The target was dihydroneopterin aldolase from Betaproteobacteria.

Target sequence: MSVRMIARGIAVEMYVGIRDFEYQTPQTVIVNVEAEAALAYRPRDIGECLDYTRMCDFVHAWKDRPHTELVETLLFDVVEFCFADARVTRVDVEILKPTVIAQADAVGVGMRVTRADYQQLRVNRSAT

Starting nanobody, numbered sequentially along the chain: QVQLVESGGGLVQAGGSLRLSCAASGLDFEFYSLGWFRQAPGKEREFVAAISFVDDTDYADSVKGRFTISRDNSKNTQYLQMNSLKPEDTAVYYCAASASGGLRYERDYAYWGQGTQVTVSS

All structures and binding effects here are model predictions, and experiments might show something different.

Trial 1 made the substitution F31W in the binder's CDR1, where F31 lay against the target's helical residues R54, D57, F58 and F81. Against the starting design, F31W was predicted to leave a poorer binder. The complex could no longer be modelled reliably, perhaps because the indole was too wide for the space, and F31 stayed.

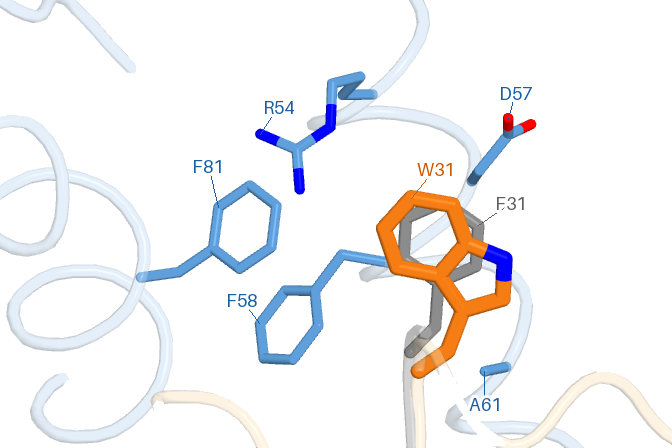
F31W near target R54, D57, F58 and F81, with the old side chain in gray, the new one in orange and target residues in blue. The close-ups each come from a single predicted structure, whose polar contacts are dashed; only those that persist from model to model count as bonds in the text.

Trial 2 tested D108S in CDR3, at an aspartate that only grazed the target's loop residue P66. With D108S, the modelled complex seemed more loosely bound. No dependable binding arrangement emerged, which so faint a contact does not explain. D108 may have helped shape its own loop, and it was retained.

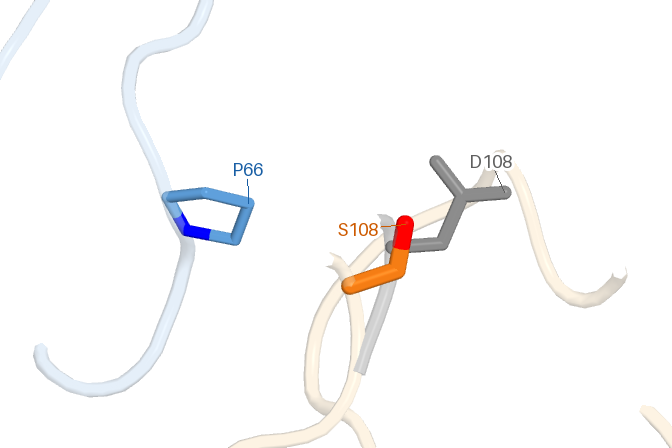
D108S beside target P66.

Trial 3 introduced V54I in CDR2, where the binder's valine rested against target E80 and A84. The V54I form was predicted to grip the target about as tightly as the starting design. Isoleucine met the same residues, so its extra carbon apparently found nothing more to fill. Valine was kept.

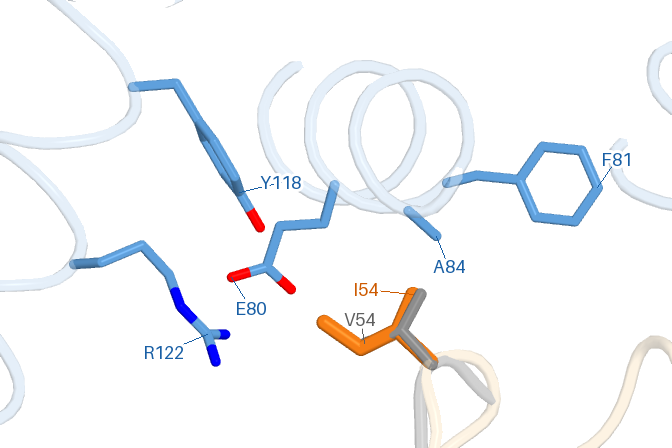
V54I near target E80, F81, A84 and R122.

Trial 4 applied F31Y to the binder ring that sat against target R54, D57, F58 and F81. The binder with F31Y was a stronger predicted hit than the starting design. Tyrosine kept the same neighbours, and its likely advantage was a hydroxyl suited to the charged R54 and D57, on a ring no wider than before. This became the best design so far.

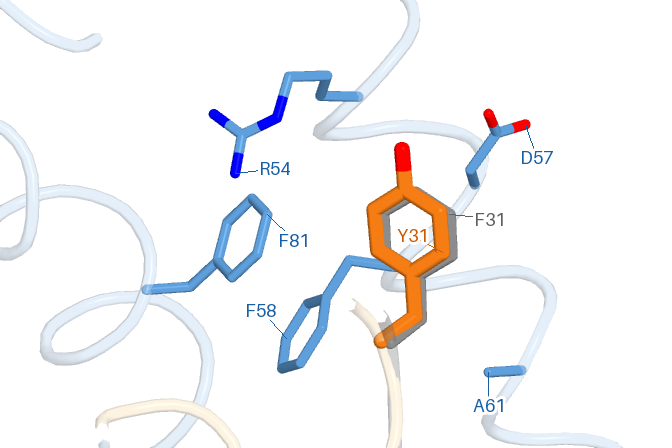
F31Y among target R54, D57, F58 and F81.

Trial 5 placed G101H in CDR3, where glycine came only just within reach of target R65 and D77. With G101H applied, predicted binding to the target was enhanced. Histidine hydrogen-bonded to target D77 and E80, probably helping by supplying a donor to acidic groups that glycine, with no side chain, had left unserved. H101 was carried forward along with Y31.

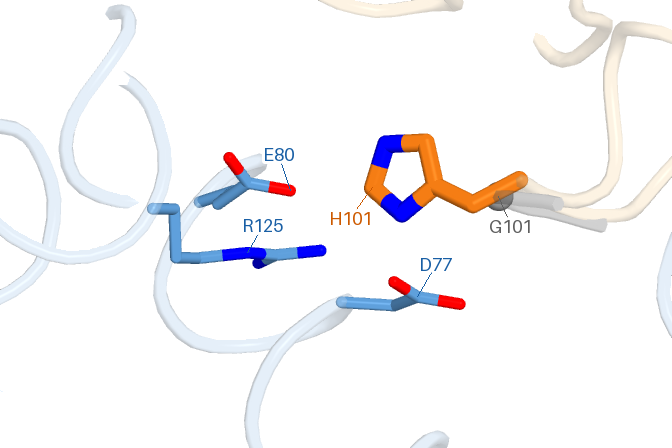
G101H near target D77, E80 and R125.

Trial 6 combined Y31F and Y111F, removing the hydroxyl from both binder tyrosines. In the model of the best design so far, Y31 hydrogen-bonded to target D57 besides making its ring contacts, while Y111 in CDR3 leaned on target D64 and hydrogen-bonded to it. With that design as the baseline, the pair lowered predicted affinity. Both rings stayed in contact, but both hydrogen bonds disappeared. This trial could not divide the cost between the substitutions, and neither was kept.

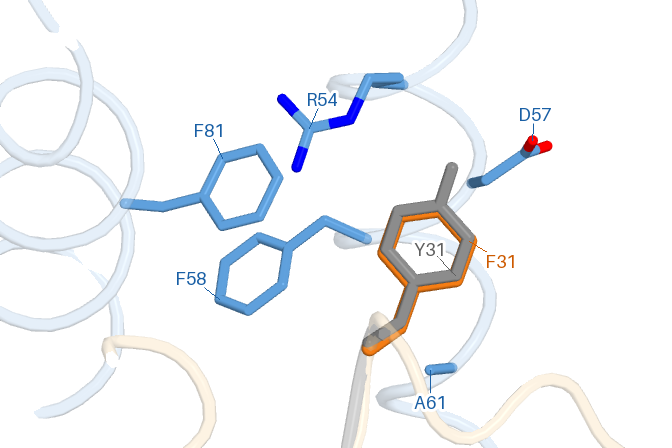
Y31F near target R54, D57, F58 and F81.

Trial 7 made Y31F alone, at the binder tyrosine that touched target R54, D57, F58 and F81 and hydrogen-bonded to D57. Against the best design so far, Y31F was predicted to leave a poorer binder. The ring contacts survived without the hydrogen bond; elsewhere, binder V54 gained contact with target A84 and binder A99 lost contact with target R65. Removing this hydroxyl was thus enough to incur a cost, supporting the idea that the site wanted a ring with a polar tip. Y31 stayed.

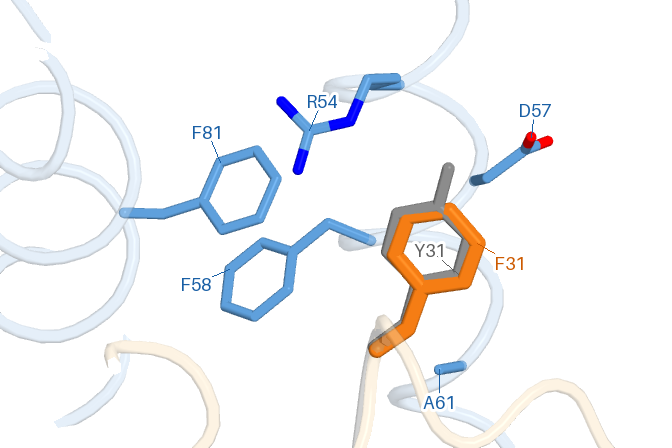
Y31F alone, among target R54, D57, F58 and F81.

Trial 8 tested Y111R, replacing the CDR3 tyrosine that lay against target D64 and hydrogen-bonded to it. With Y111R, the modelled complex seemed more tightly bound. Arginine formed a salt bridge with D64, while binder F53 gained contact with target E80 and binder S100 lost contact with target R65. Giving the acidic D64 an oppositely charged partner was the likely benefit, and R111 joined the best design so far.

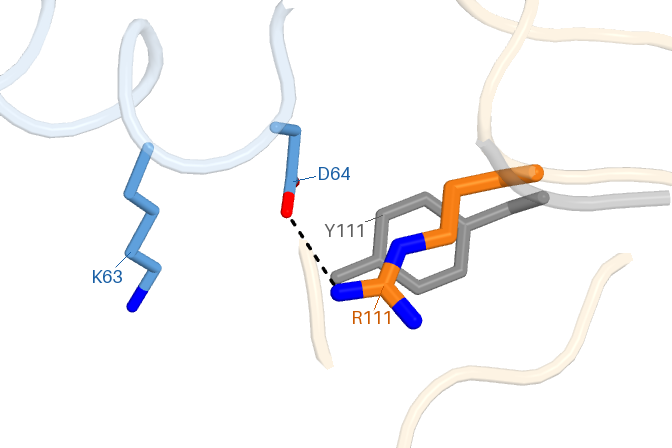
Y111R near target K63 and D64.

Trial 9 introduced S100K in CDR3, where serine just brushed target R65. The S100K form was predicted to grip the target less tightly. Lysine lay along target R65 and P66, but the added contact brought a positive charge close to an arginine, which may have outweighed any gain. S100 was retained.

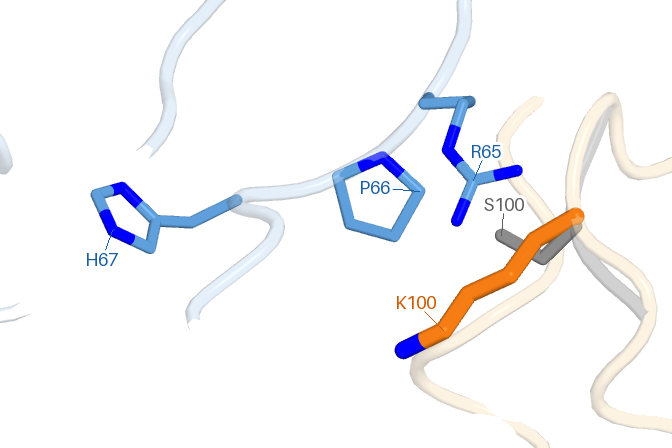
S100K beside target R65, P66 and H67.

Trial 10 applied H101S to the binder histidine, which at this stage hydrogen-bonded to target E80 and rested against target R125. The binder with H101S was predicted to be a hit comparable to the best design so far. Serine hydrogen-bonded to target D77 instead, and binder S100 regained contact with target R65. A donor for one of these acids therefore seemed to matter more than the ring itself. With no clear gain, H101 stayed.

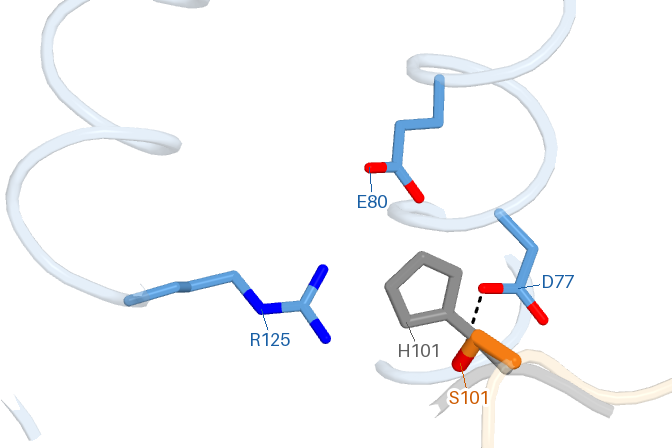
H101S near target D77, E80 and R125.

Trial 11 made Y32W in CDR1, where tyrosine sat against target A61 and D64 and hydrogen-bonded to D64. With Y32W applied, predicted binding was greatly reduced. The model gave no trustworthy placement for the binder. The bulkier indole plausibly could not fit against the helix or reproduce the hydroxyl's bond, and the substitution was dropped.

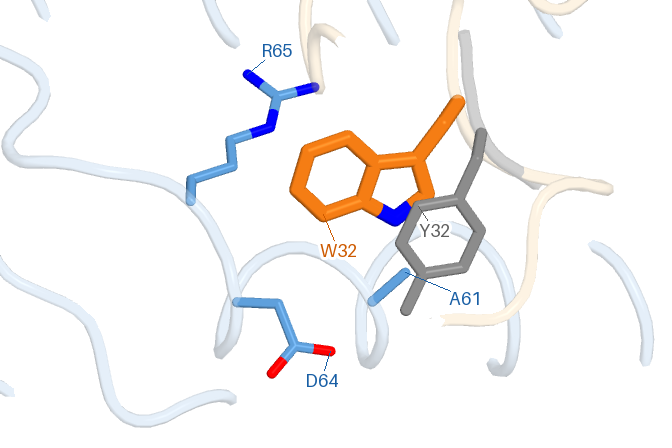
Y32W near target A61, D64 and R65.

Trial 12 paired Y31F with Y32H. Binder Y31 had covered target R54, D57, F58 and F81, and binder Y32 had covered target A61 and D64, with hydrogen bonds to D57 and D64 respectively. With the best design so far as the baseline, the pair sharply lowered predicted affinity. Both bonds vanished, F31 lost touch with R54, and H32 scarcely reached A61 and D64. Binder A99 also left target A61, although binder H101 gained a hydrogen bond to target R125. Y31F alone had cost less in an earlier background, so the shorter histidine probably added to the loss, but it was not tested separately. Neither substitution was kept.

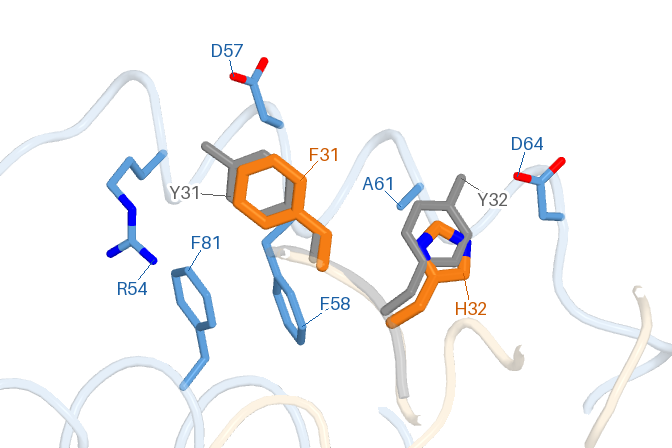
Y31F and Y32H near target R54, D57, F58, A61, D64 and F81.

Trial 13 combined Y32K with A99G. Binder Y32 touched target A61 and hydrogen-bonded to D64, while A99 in CDR3 lay against target A61, D64 and R65 and made a backbone hydrogen bond to R65. Against the best design so far, the pair was predicted to leave a better binder. K32 kept contact with A61 and formed a salt bridge with D64, whereas G99 only skimmed R65. Binder L27 and S98 now reached D64, and binder V54 reached target F81. Lost were the salt bridge from binder E30 to target R54 and the hydrogen bonds from binder Y31 to target D57 and binder H101 to target E80. A slender cation and a smaller neighbour may have let the loops close around D64, though neither substitution could be credited alone. Both were carried forward.

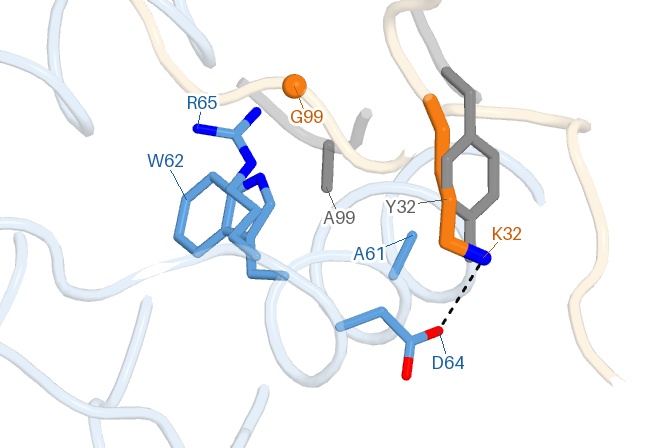
Y32K and A99G near target A61, W62, D64 and R65.

Trial 14 tested S100P, at a binder serine that now rested against target P66. With S100P, the modelled complex seemed more loosely bound. Proline made only marginal contact with target R65 and D77, binder V54 came away from target E80, and binder H101 lost a hydrogen bond to target D77. Proline's rigid backbone may have bent CDR3 out of its preferred shape. S100 stayed.

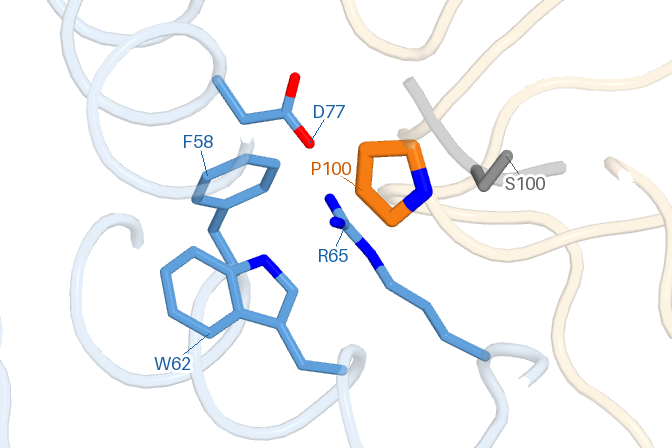
S100P near target F58, W62, R65 and D77, with the old binder laid onto the new pose.

Trial 15 made R111Y, restoring the binder's starting residue where arginine no longer had any steady contact with the target. The R111Y form was predicted to grip the target more tightly. Tyrosine settled against target D64. The reversal of trial 8 suggested that context mattered: once binder K32 supplied the salt bridge, another positive charge was probably redundant and a ring more useful. Y111 entered the best design so far.

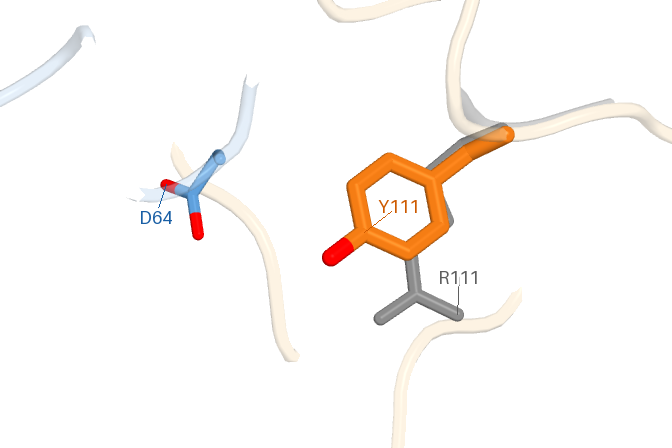
R111Y beside target D64.

Trial 16 applied Y31Q to the binder tyrosine, which now hydrogen-bonded to target R54 and lay against R54, D57, F58 and F81. The binder with Y31Q was a far weaker predicted hit than the best design so far. Glutamine hydrogen-bonded to the backbone of R54 and F58 and touched D57 and F58, but it no longer reached F81, and binder S100 lost contact with target P66. Polar bonds apparently could not replace a ring against the target's phenylalanines, so Y31 was retained.

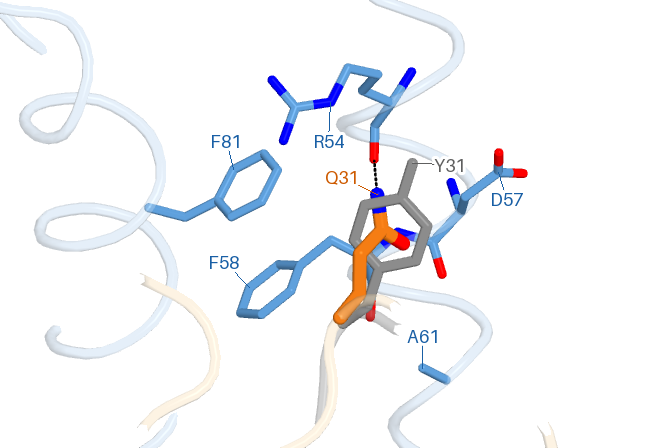
Y31Q among target R54, D57, F58 and F81.

Trial 17 combined S98D and R107S in CDR3. Binder S98 touched target D64 and hydrogen-bonded to its backbone, while binder R107 had only a glancing contact with target P66. With both applied, predicted binding was greatly reduced. D98 stayed against D64 without the hydrogen bond, and S107 made no lasting contact. Binder Y31, K32 and V54 also drew away from target R54, A61 and F81 respectively. Repulsion between D98 and D64 was a plausible cause, but losing the arginine may have contributed. Both substitutions were discarded.

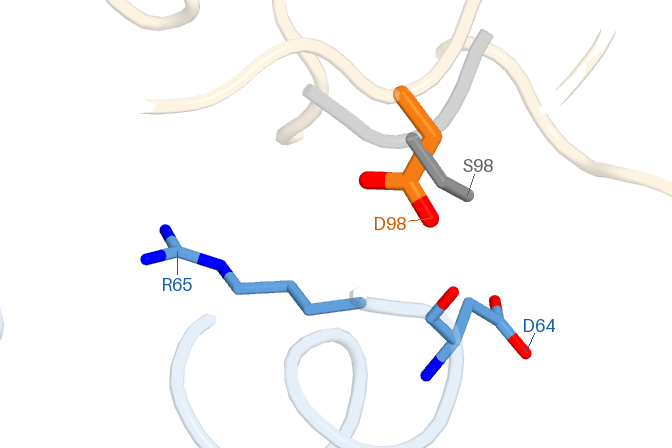
S98D near target D64 and R65.

Trial 18 introduced G99F in CDR3, where glycine lightly touched target R65. With the best design so far as the baseline, G99F lowered predicted affinity. Phenylalanine lay against target D64, R65 and P66 and made a backbone hydrogen bond to R65, but the binder shifted. Binder Y31, S100 and H101 gained contacts with target A61, D77 and F76 respectively, while binder L27, Y31 and K32 lost theirs with target D64, R54 and A61. The large ring seemed to make room for itself at the expense of CDR1, and G99 stayed.

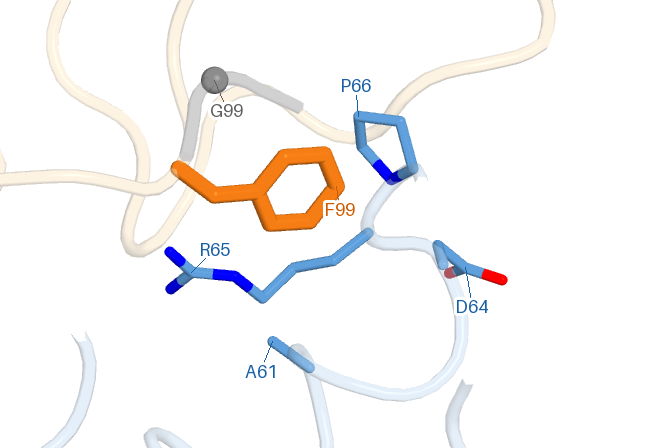
G99F near target A61, D64, R65 and P66.

The best design overall came from trial 15 and differed from the start by F31Y, Y32K, A99G and G101H. It was predicted to bind far better than the starting design, with a confidently modelled interface.

Final sequence: QVQLVESGGGLVQAGGSLRLSCAASGLDFEYKSLGWFRQAPGKEREFVAAISFVDDTDYADSVKGRFTISRDNSKNTQYLQMNSLKPEDTAVYYCAASGSHGLRYERDYAYWGQGTQVTVSS

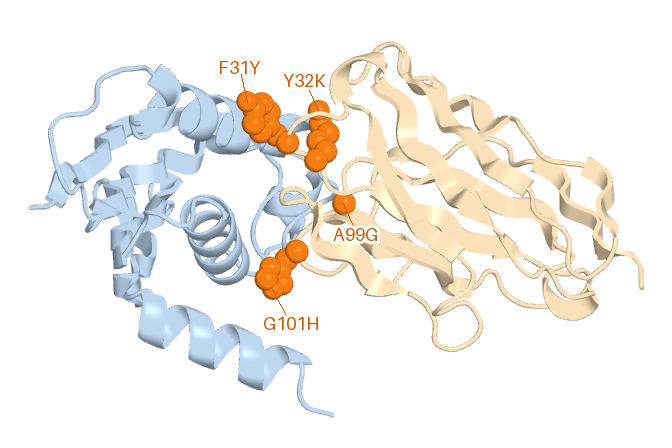
The whole final complex, with the target in pale blue, the binder in pale orange and the side chains that differ from the start as orange spheres.

The predictions favored a binder that covered the target's helical face with aromatic rings and supplied polar partners for its acids. At binder position 31 they preferred tyrosine, with its ring against target F58 and F81 and its hydroxyl near R54 or D57. Binder F53, never varied, covered target F58, D77, E80 and F81, and either valine or isoleucine served beside it at 54. Binder position 101 wanted a hydrogen-bond donor, histidine or serine, for target D77 or E80. At the edges of the final model, binder E30 formed a salt bridge with target R54, and binder D56 with target R122 and R125 despite sitting near the like-charged E80; neither was tested.

Target D64 was the other focus, and it seemed to want a single positive partner. The favored arrangement was binder K32 together with G99, with L27, S98 and Y111 gathered around the aspartate. The predictions argued against tryptophan at binder position 31 or 32, glutamine at 31, phenylalanine at 99, lysine or proline at 100, and serine in place of D108. Less certainly, since each was tested only in a pair, they also disfavored histidine at 32 and an acid at 98 facing target D64.